User: How can a helix grip a site made mostly of loops, where exposed backbone lies among hydrophobic side chains and arginines? The target is the probable chemoreceptor glutamine deamidase CheD from Haloarculaceae.

Target sequence: MAALPAESDTSERIKVSIADYAVAEAGTISTSGLGSCLGLAIYDPEAGVSALVHPMLPRRDGNDDRPPERFVDSGIDVVVDALLEHGASKASLRAKIAGGAAVVDFGSDDGDSIGDRNIEVAREELSDRGIELVGEEVGGDCGRTVKVDAATGDVNVSRTDGEETTL

Starting minibinder, 77 residues: SREEREREIERRLRELIARFGKDPERIANNSYRILRDLPGPESQVAMLRILKRFFEREEAEVIVSEARAAVQELRAQ

A model of the two together, with the target as the first chain:
Amino acid sequence: MAALPAESDTSERIKVSIADYAVAEAGTISTSGLGSCLGLAIYDPEAGVSALVHPMLPRRDGNDDRPPERFVDSGIDVVVDALLEHGASKASLRAKIAGGAAVVDFGSDDGDSIGDRNIEVAREELSDRGIELVGEEVGGDCGRTVKVDAATGDVNVSRTDGEETTL
Amino acid sequence: SREEREREIERRLRELIARFGKDPERIANNSYRILRDLPGPESQVAMLRILKRFFEREEAEVIVSEARAAVQELRAQ
Repeated sequence: MAALPAESDTSERIKVSIADYAVAEAGTISTSGLGSCLGLAIYDPEAGVSALVHPMLPRRDGNDDRPPERFVDSGIDVVVDALLEHGASKASLRAKIAGGAAVVDFGSDDGDSIGDRNIEVAREELSDRGIELVGEEVGGDCGRTVKVDAATGDVNVSRTDGEETTL
Repeated sequence: SREEREREIERRLRELIARFGKDPERIANNSYRILRDLPGPESQVAMLRILKRFFEREEAEVIVSEARAAVQELRAQ
């Protein structure tokens, strides 16, 4: 049954770089070195497909010709579109986020850290799209690695201080 | 010394910008070596201050934060 040599290749790992994304139905989708950026996973547990995007900045301006994957708001749109192309149903989509760590404080002001703003925008933009946010491992000051089981949408978050959490 | 560290950080950042342009994701992907070689919070502060001369505040913060996370991950291995 599962003893055949060809099955060892089904544990493929897809690495997502900063401002990039991937969609898969099997194997592991991962991204690492998350500081203030987010690892933002969206998946359809019924269709068995997951996506992961690594945006840097909270919102894309209307005049902005920079890549949509660089931003939380437009990055959500990119991966939702890709999921639908792979047979997902919008009504079944769920999301999990990790990252958004704070940098060294560089002054007093009224604003949150860029990590805090990435987190806040992710929550808002997912809610506006009717996508339930079902897990978070955010904030603090540790680097993080995210691994998504593409078939199930299970997300493992490893922190550089040694803590692991499954979302 | 502090002054020597800051000059070296600026030199390396200018080399990256000359090589990759003022592209925040390319700079973020390639600047972790600066913090690997010149570790410590003073280097992070200096790096941010220098980067703000070339990038928007948010972009500079992301670059430093991602570089710091990358070094943390290397050390955890």

Advisor: It has to match both shape and chemistry, since polar groups give up water when buried. This binder approaches mainly with helix 4, supported by helices 2 and 3. All structures and binding outcomes here are computed, not measured.

User: Binder Asn29, in helix 2, only grazes target Ile18. Does N29Q retain, exceed or fall short of the starting design's binding?

Advisor: It is predicted to exceed it. Gln29 rests against Ile18, probably because its extra methylene supplies the reach. N29Q is carried forward.

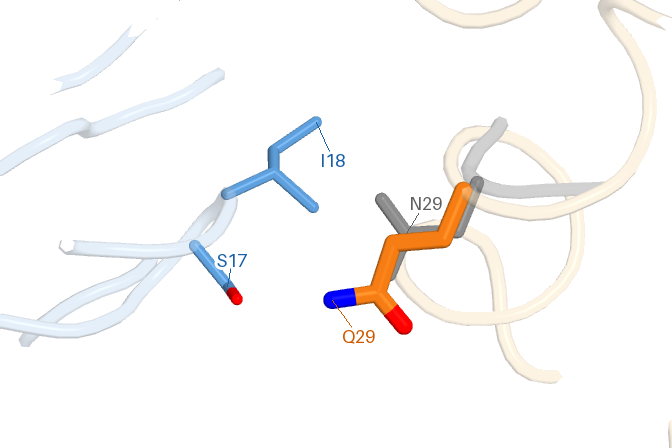
N29Q near target Ser17 and Ile18, with the old side chain gray, the new one orange and target residues blue. Only one of the repeated predictions is pictured each time, with dashes for its possible hydrogen bonds; the discussion ignores those that don't recur across predictions.

User: Binder Glu73, in helix 4, touches target Ser32 and hydrogen-bonds to Thr145 and the Gly33 backbone. Up, down or flat for E73Y?

Advisor: Predicted binding is flat against the best design so far, which stands. Tyr73 keeps the Ser32 contact but neither hydrogen bond. Binder Glu66 gains a bond to the target's Ser36 backbone, which may compensate.

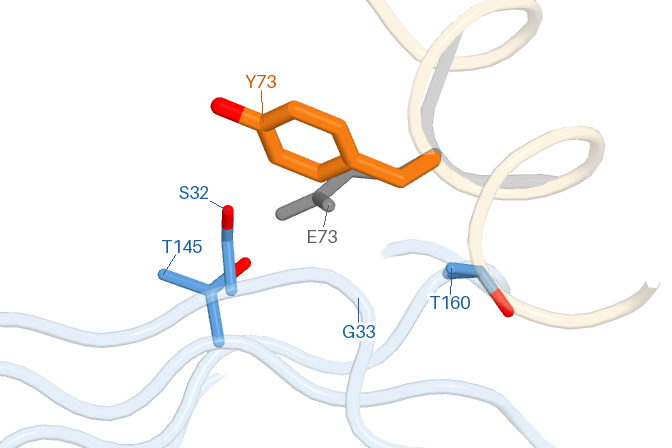
E73Y with target Ser32, Gly33 and Thr145.

User: Binder Glu25, in helix 2, contacts target Ala19 and forms a salt bridge with Arg70. Verdict on E25Y?

Advisor: Detrimental, as modelled. Tyr25 lies against target Ile18, Ala19 and Arg70, but the bridge is gone and binder Pro24 loses contact with Arg70. The ring's packing apparently cannot replace the charge pair.

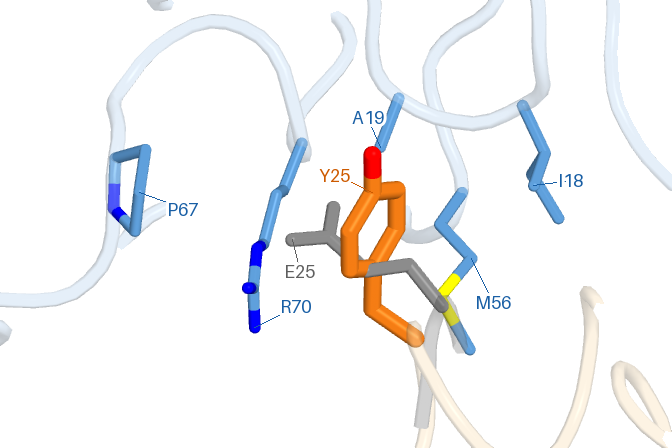
E25Y with target Ile18, Ala19 and Arg70.

User: Binder Glu61, in helix 4, leans on target Phe106. How does E61M compare with the best design so far?

Advisor: It retains the predicted binding and is not adopted. Met61 meets target Val103 instead, while binder Val45 picks up Phe106, which looks like an even trade.

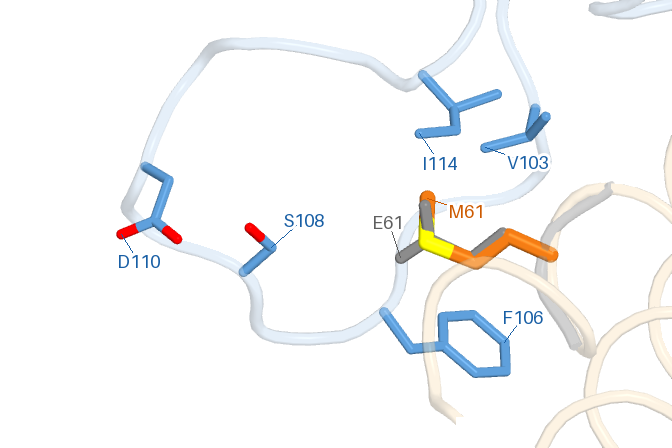
E61M with target Val103 and Phe106.

User: Binder Glu59, in helix 4, makes a salt bridge with target Arg66. Does E59K send binding up or down, or leave it flat?

Advisor: Sharply down, in the prediction. Lys59 touches target Leu57, but the bridge disappears, as does binder Pro24's contact with target Arg70. Losing an acid beside these arginines is the likely cost, and a positive charge may add repulsion.

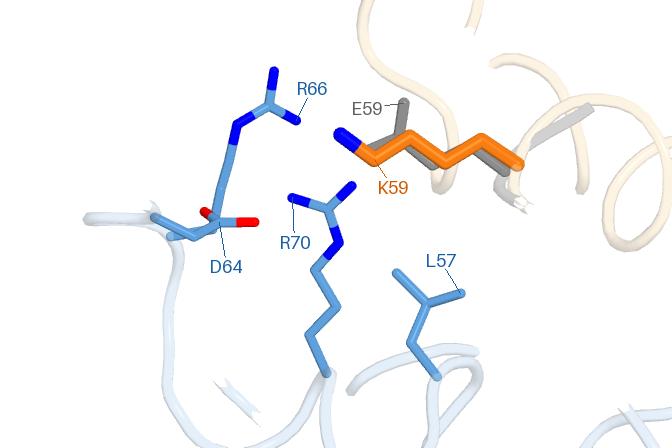
E59K with target Leu57, Arg66 and Arg70.

User: And the verdict on E59G, at the same partner of target Arg66?

Advisor: Strongly detrimental to computed binding. Gly59 has no stable contact with the target, and binder Pro24 again leaves target Arg70. Glycine may also loosen the helix, but the missing salt bridge is the explanation that fits both substitutions.

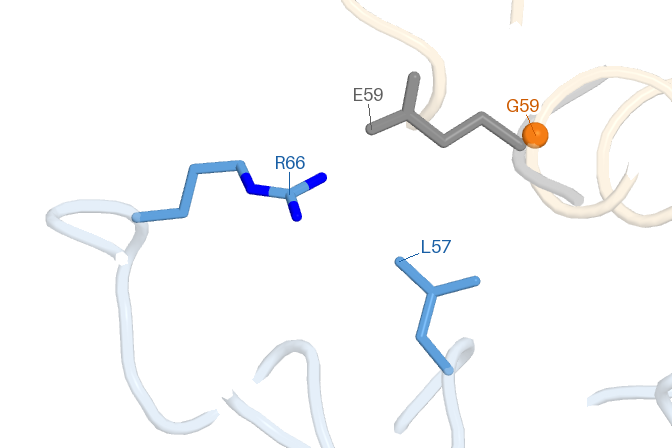
E59G with target Leu57 and Arg66.

User: Back to binder Glu73, which meets target Ser32, Gly33 and Thr145. Does E73Q match, exceed or fall short of the best design so far?

Advisor: It is predicted to match it, so Glu73 stays. Gln73 keeps only the Thr145 hydrogen bond. Binder Ser65 gains contact with target Ser36, while binder Val64 loses target Phe106. As with tyrosine, the charge here seems dispensable.

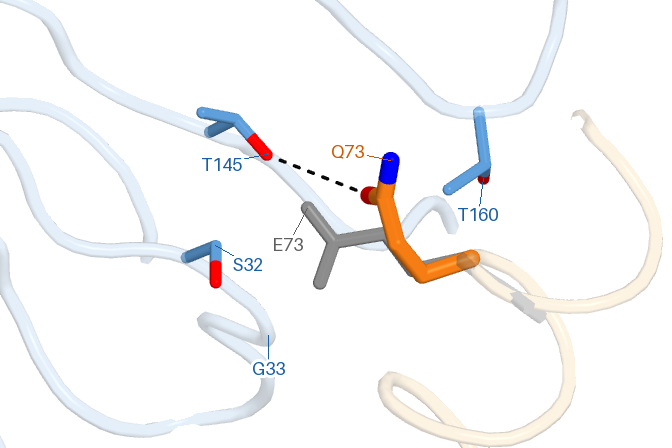
E73Q with target Ser32, Gly33 and Thr145.

User: Binder Glu58, in helix 4, lies against target Ile114 and Arg117, forming a salt bridge with the latter. Up, down or flat for E58M?

Advisor: Far down, as predicted. This design cannot be placed reliably on the target, so its contacts are unknown. Methionine cannot make the bridge to Arg117, which is a plausible cause.

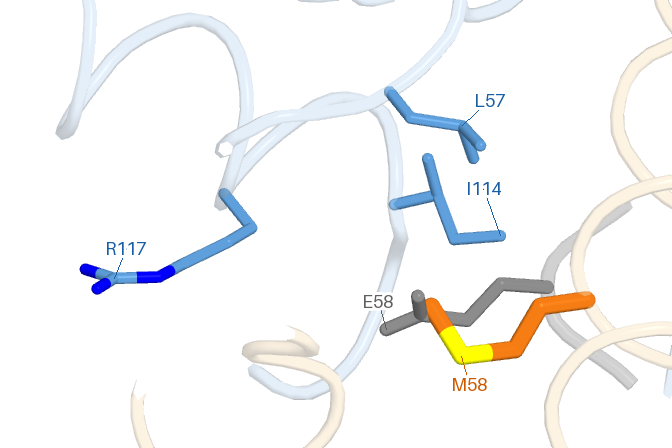
E58M with target Ile114 and Arg117.

User: Binder Arg68, in helix 4, hydrogen-bonds to the backbone of target Asp141. Verdict on R68Q?

Advisor: Beneficial, in the model. Gln68 gives up that bond and settles against target Val103 and Val104, and binder Val64 also reaches Val104. A shorter, neutral side chain probably suits this hydrophobic loop better. R68Q joins N29Q in the best design so far.

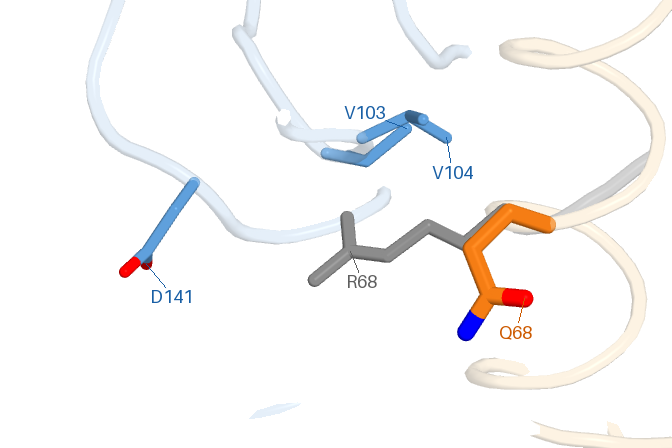
R68Q with target Val103, Val104 and Asp141.

User: In that design, binder Glu58 still touches target Ile114 and pairs with Arg117. Does E58D retain, exceed or fall short of its binding?

Advisor: It is expected to retain it, and is not carried forward. Asp58 keeps both interactions despite being shorter. Set beside methionine, this suggests that charge matters more than length here.

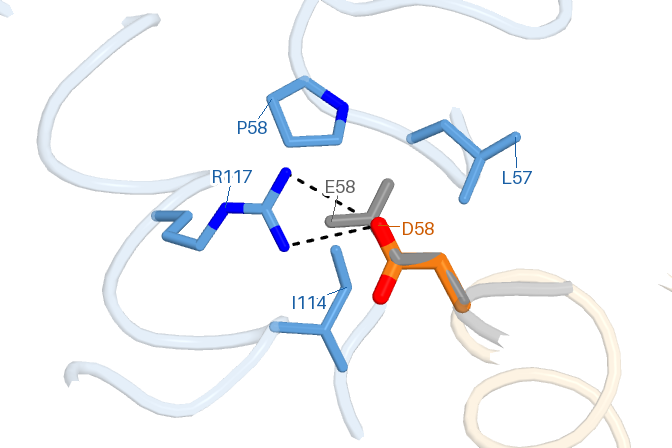
E58D with target Ile114 and Arg117.

User: Binder Ala69, in helix 4, sits against target Gly33. Which way does binding go with A69L, if it moves?

Advisor: Steeply down, by prediction. Leu69 touches target Gly33, Leu34 and Gly143, but binder Ser65 loses its hydrogen bonds to target Ser36, and binder Val64 leaves target Val104. The added bulk probably props the helix away from the loops.

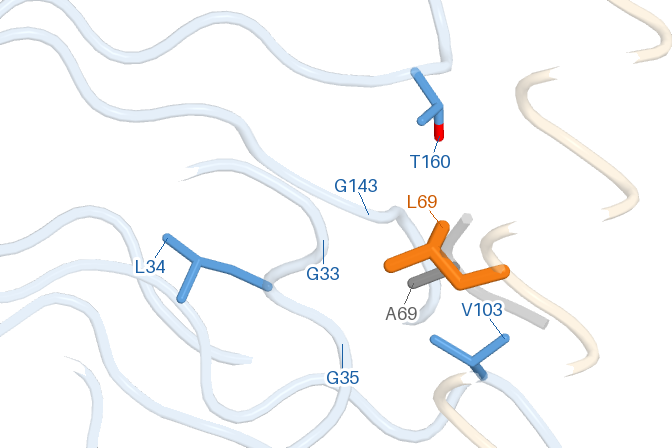
A69L with target Gly33, Leu34 and Gly143.

User: Binder Glu66, in helix 4, contacts target Ile18 and Cys37, and hydrogen-bonds to His54 and the backbone of Gly35, Ser36 and Cys37. Verdict on E66L?

Advisor: Detrimental to modelled binding. Leu66 still touches Ile18 and Cys37 but makes none of those bonds, and binder Glu59 loses a salt bridge to target Arg70. Leucine likely covers polar groups without giving them a partner.

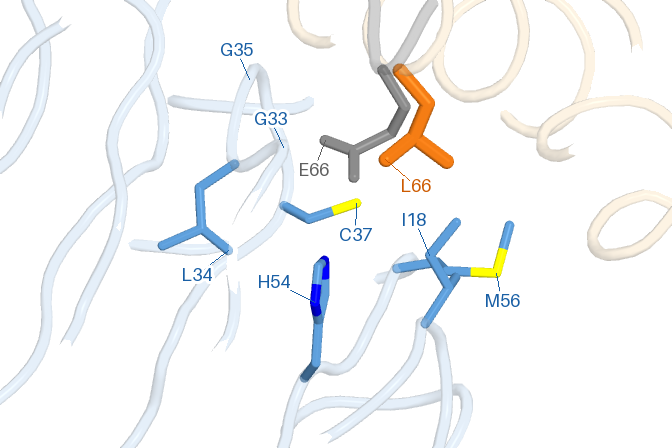
E66L with target Ile18, Gly35, Cys37 and His54.

User: Binder Ala69 again, next to target Gly33: where does A69I stand against the best design so far?

Advisor: Its predicted binding falls far short. Ile69 reaches target Gly33, Gly35, Val103 and Gly143, while binder Ser65, Glu66 and Gln72 lose hydrogen bonds to target Ser36, His54 and Gly143, respectively. Like leucine, it seems too large, adding contacts at its neighbors' expense.

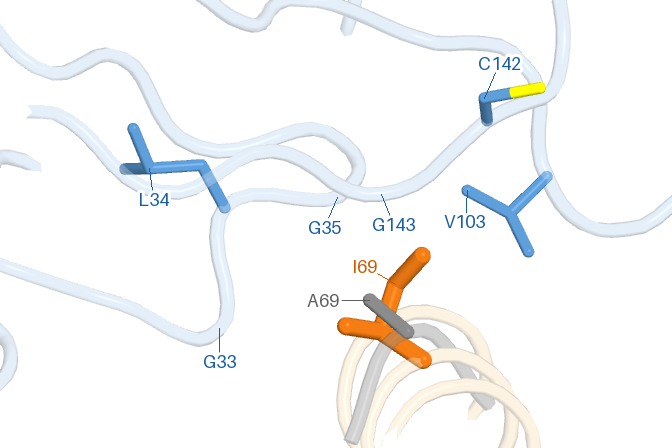
A69I with target Gly33, Gly35, Val103 and Gly143.

User: Binder Glu61 rests on target Phe106. Up, down or flat for E61Q?

Advisor: Flat, as computed, so Glu61 remains. The similarly shaped Gln61 keeps the Phe106 contact. Together with methionine, it suggests that this position needs no charge.

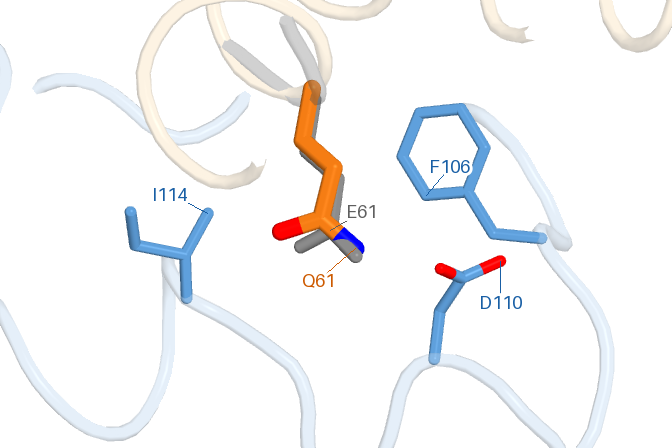
E61Q with target Phe106, Asp110 and Ile114.

User: Binder Ala70, in helix 4, just brushes target Gly33. Verdict on A70E?

Advisor: Neutral in the prediction, and not kept. Glu70 only skims target Ser32 and Gly33, probably engaging too little to matter.

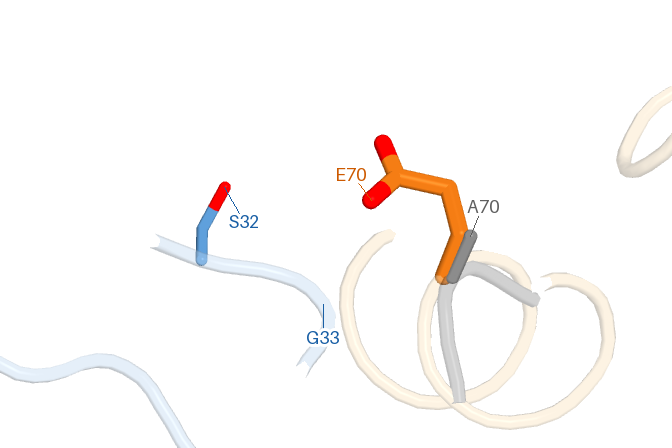
A70E with target Ser32 and Gly33.

User: Binder Val62, in helix 4, nestles against target Met56 and Ile114. Does V62W equal, exceed or fall short of the best design so far?

Advisor: It falls far short in modelled binding. Trp62 meets target Ile18, Cys37 and Met56, and binder Glu58 gains target Pro58. However, binder Pro24 and Glu25 lose their hold on target Arg70, and Glu25 leaves target Ala19. The large ring appears to displace helix 2.

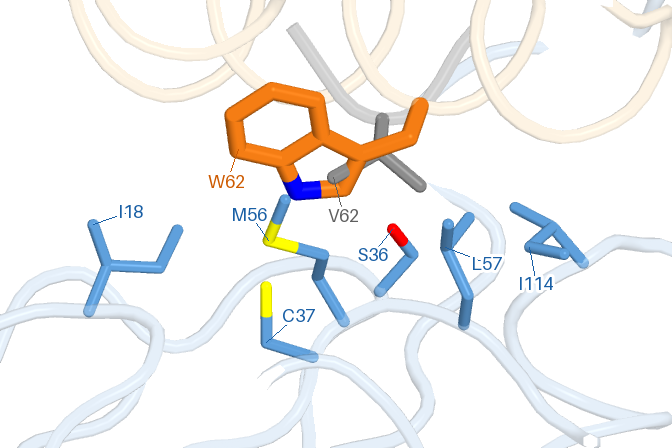
V62W with target Ile18, Cys37, Met56 and Ile114.

User: Binder Asp23, in the loop before helix 2, has only glancing contact with target Arg70. Up, down or flat for D23T?

Advisor: Up, according to the prediction, so D23T is carried forward. Thr23 is just as marginal against Arg70, while binder Gln29 loses target Ile18 and binder Glu59 loses its bridge to Arg70. The contacts do not explain the gain.

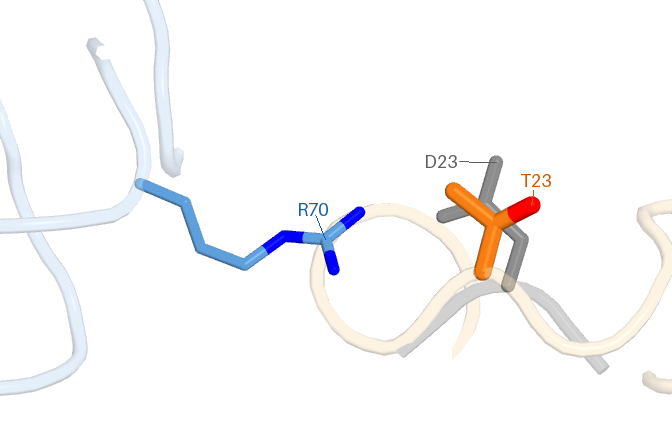
D23T with target Arg70.

User: Binder Ala70 still hardly reaches target Gly33. Verdict on A70M?

Advisor: Neutral, as modelled, so alanine stays. Met70 extends to target Ile18, but that contact may only repay the cost of ordering a flexible side chain.

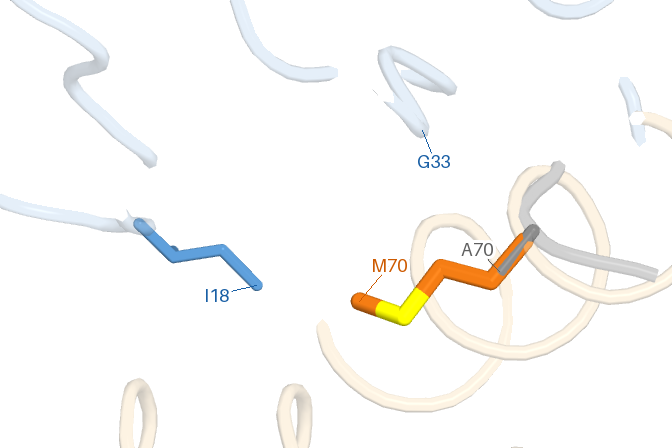
A70M with target Ile18 and Gly33.

User: Which design ranks highest overall, and what does this target want from a binder?

Advisor: D23T+N29Q+R68Q, which has far better predicted binding than the start and a confidently modelled interface.

Its sequence: SREEREREIERRLRELIARFGKTPERIAQNSYRILRDLPGPESQVAMLRILKRFFEREEAEVIVSEAQAAVQELRAQ

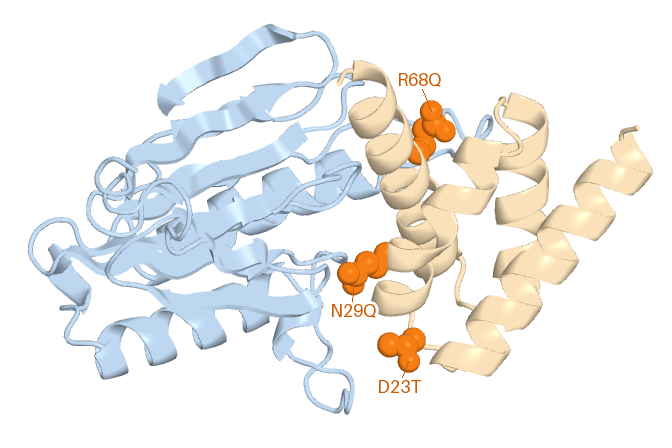
The whole final complex, with the target pale blue, the binder pale orange and side chains that differ from the start as orange spheres.

The predictions favor acids at binder positions 25, 58 and 59, facing target Arg70, Arg117 and Arg66, respectively, with either glutamate or aspartate at 58. They also favor binder Glu66 hydrogen-bonding to target His54 and the backbone from Gly35 to Cys37. Binder Ser65 and Gln72 extend that network, though neither is varied here.

For packing, they favor a compact hydrophobic residue such as valine at binder position 62, a small alanine at 69, and glutamine over arginine at 68, beside target Val103 and Val104. Binder Thr23 and Gln29 are preferred too, although the final contacts do not show why. Positions 61, 70 and 73 tolerate the substitutions tried, without gain.

The changes to avoid are removing the paired acids, replacing Glu66's hydrogen bonds with hydrophobic contact, and adding bulk at 62 or 69, where touching more of the target comes with lost interactions elsewhere and much weaker predicted binding.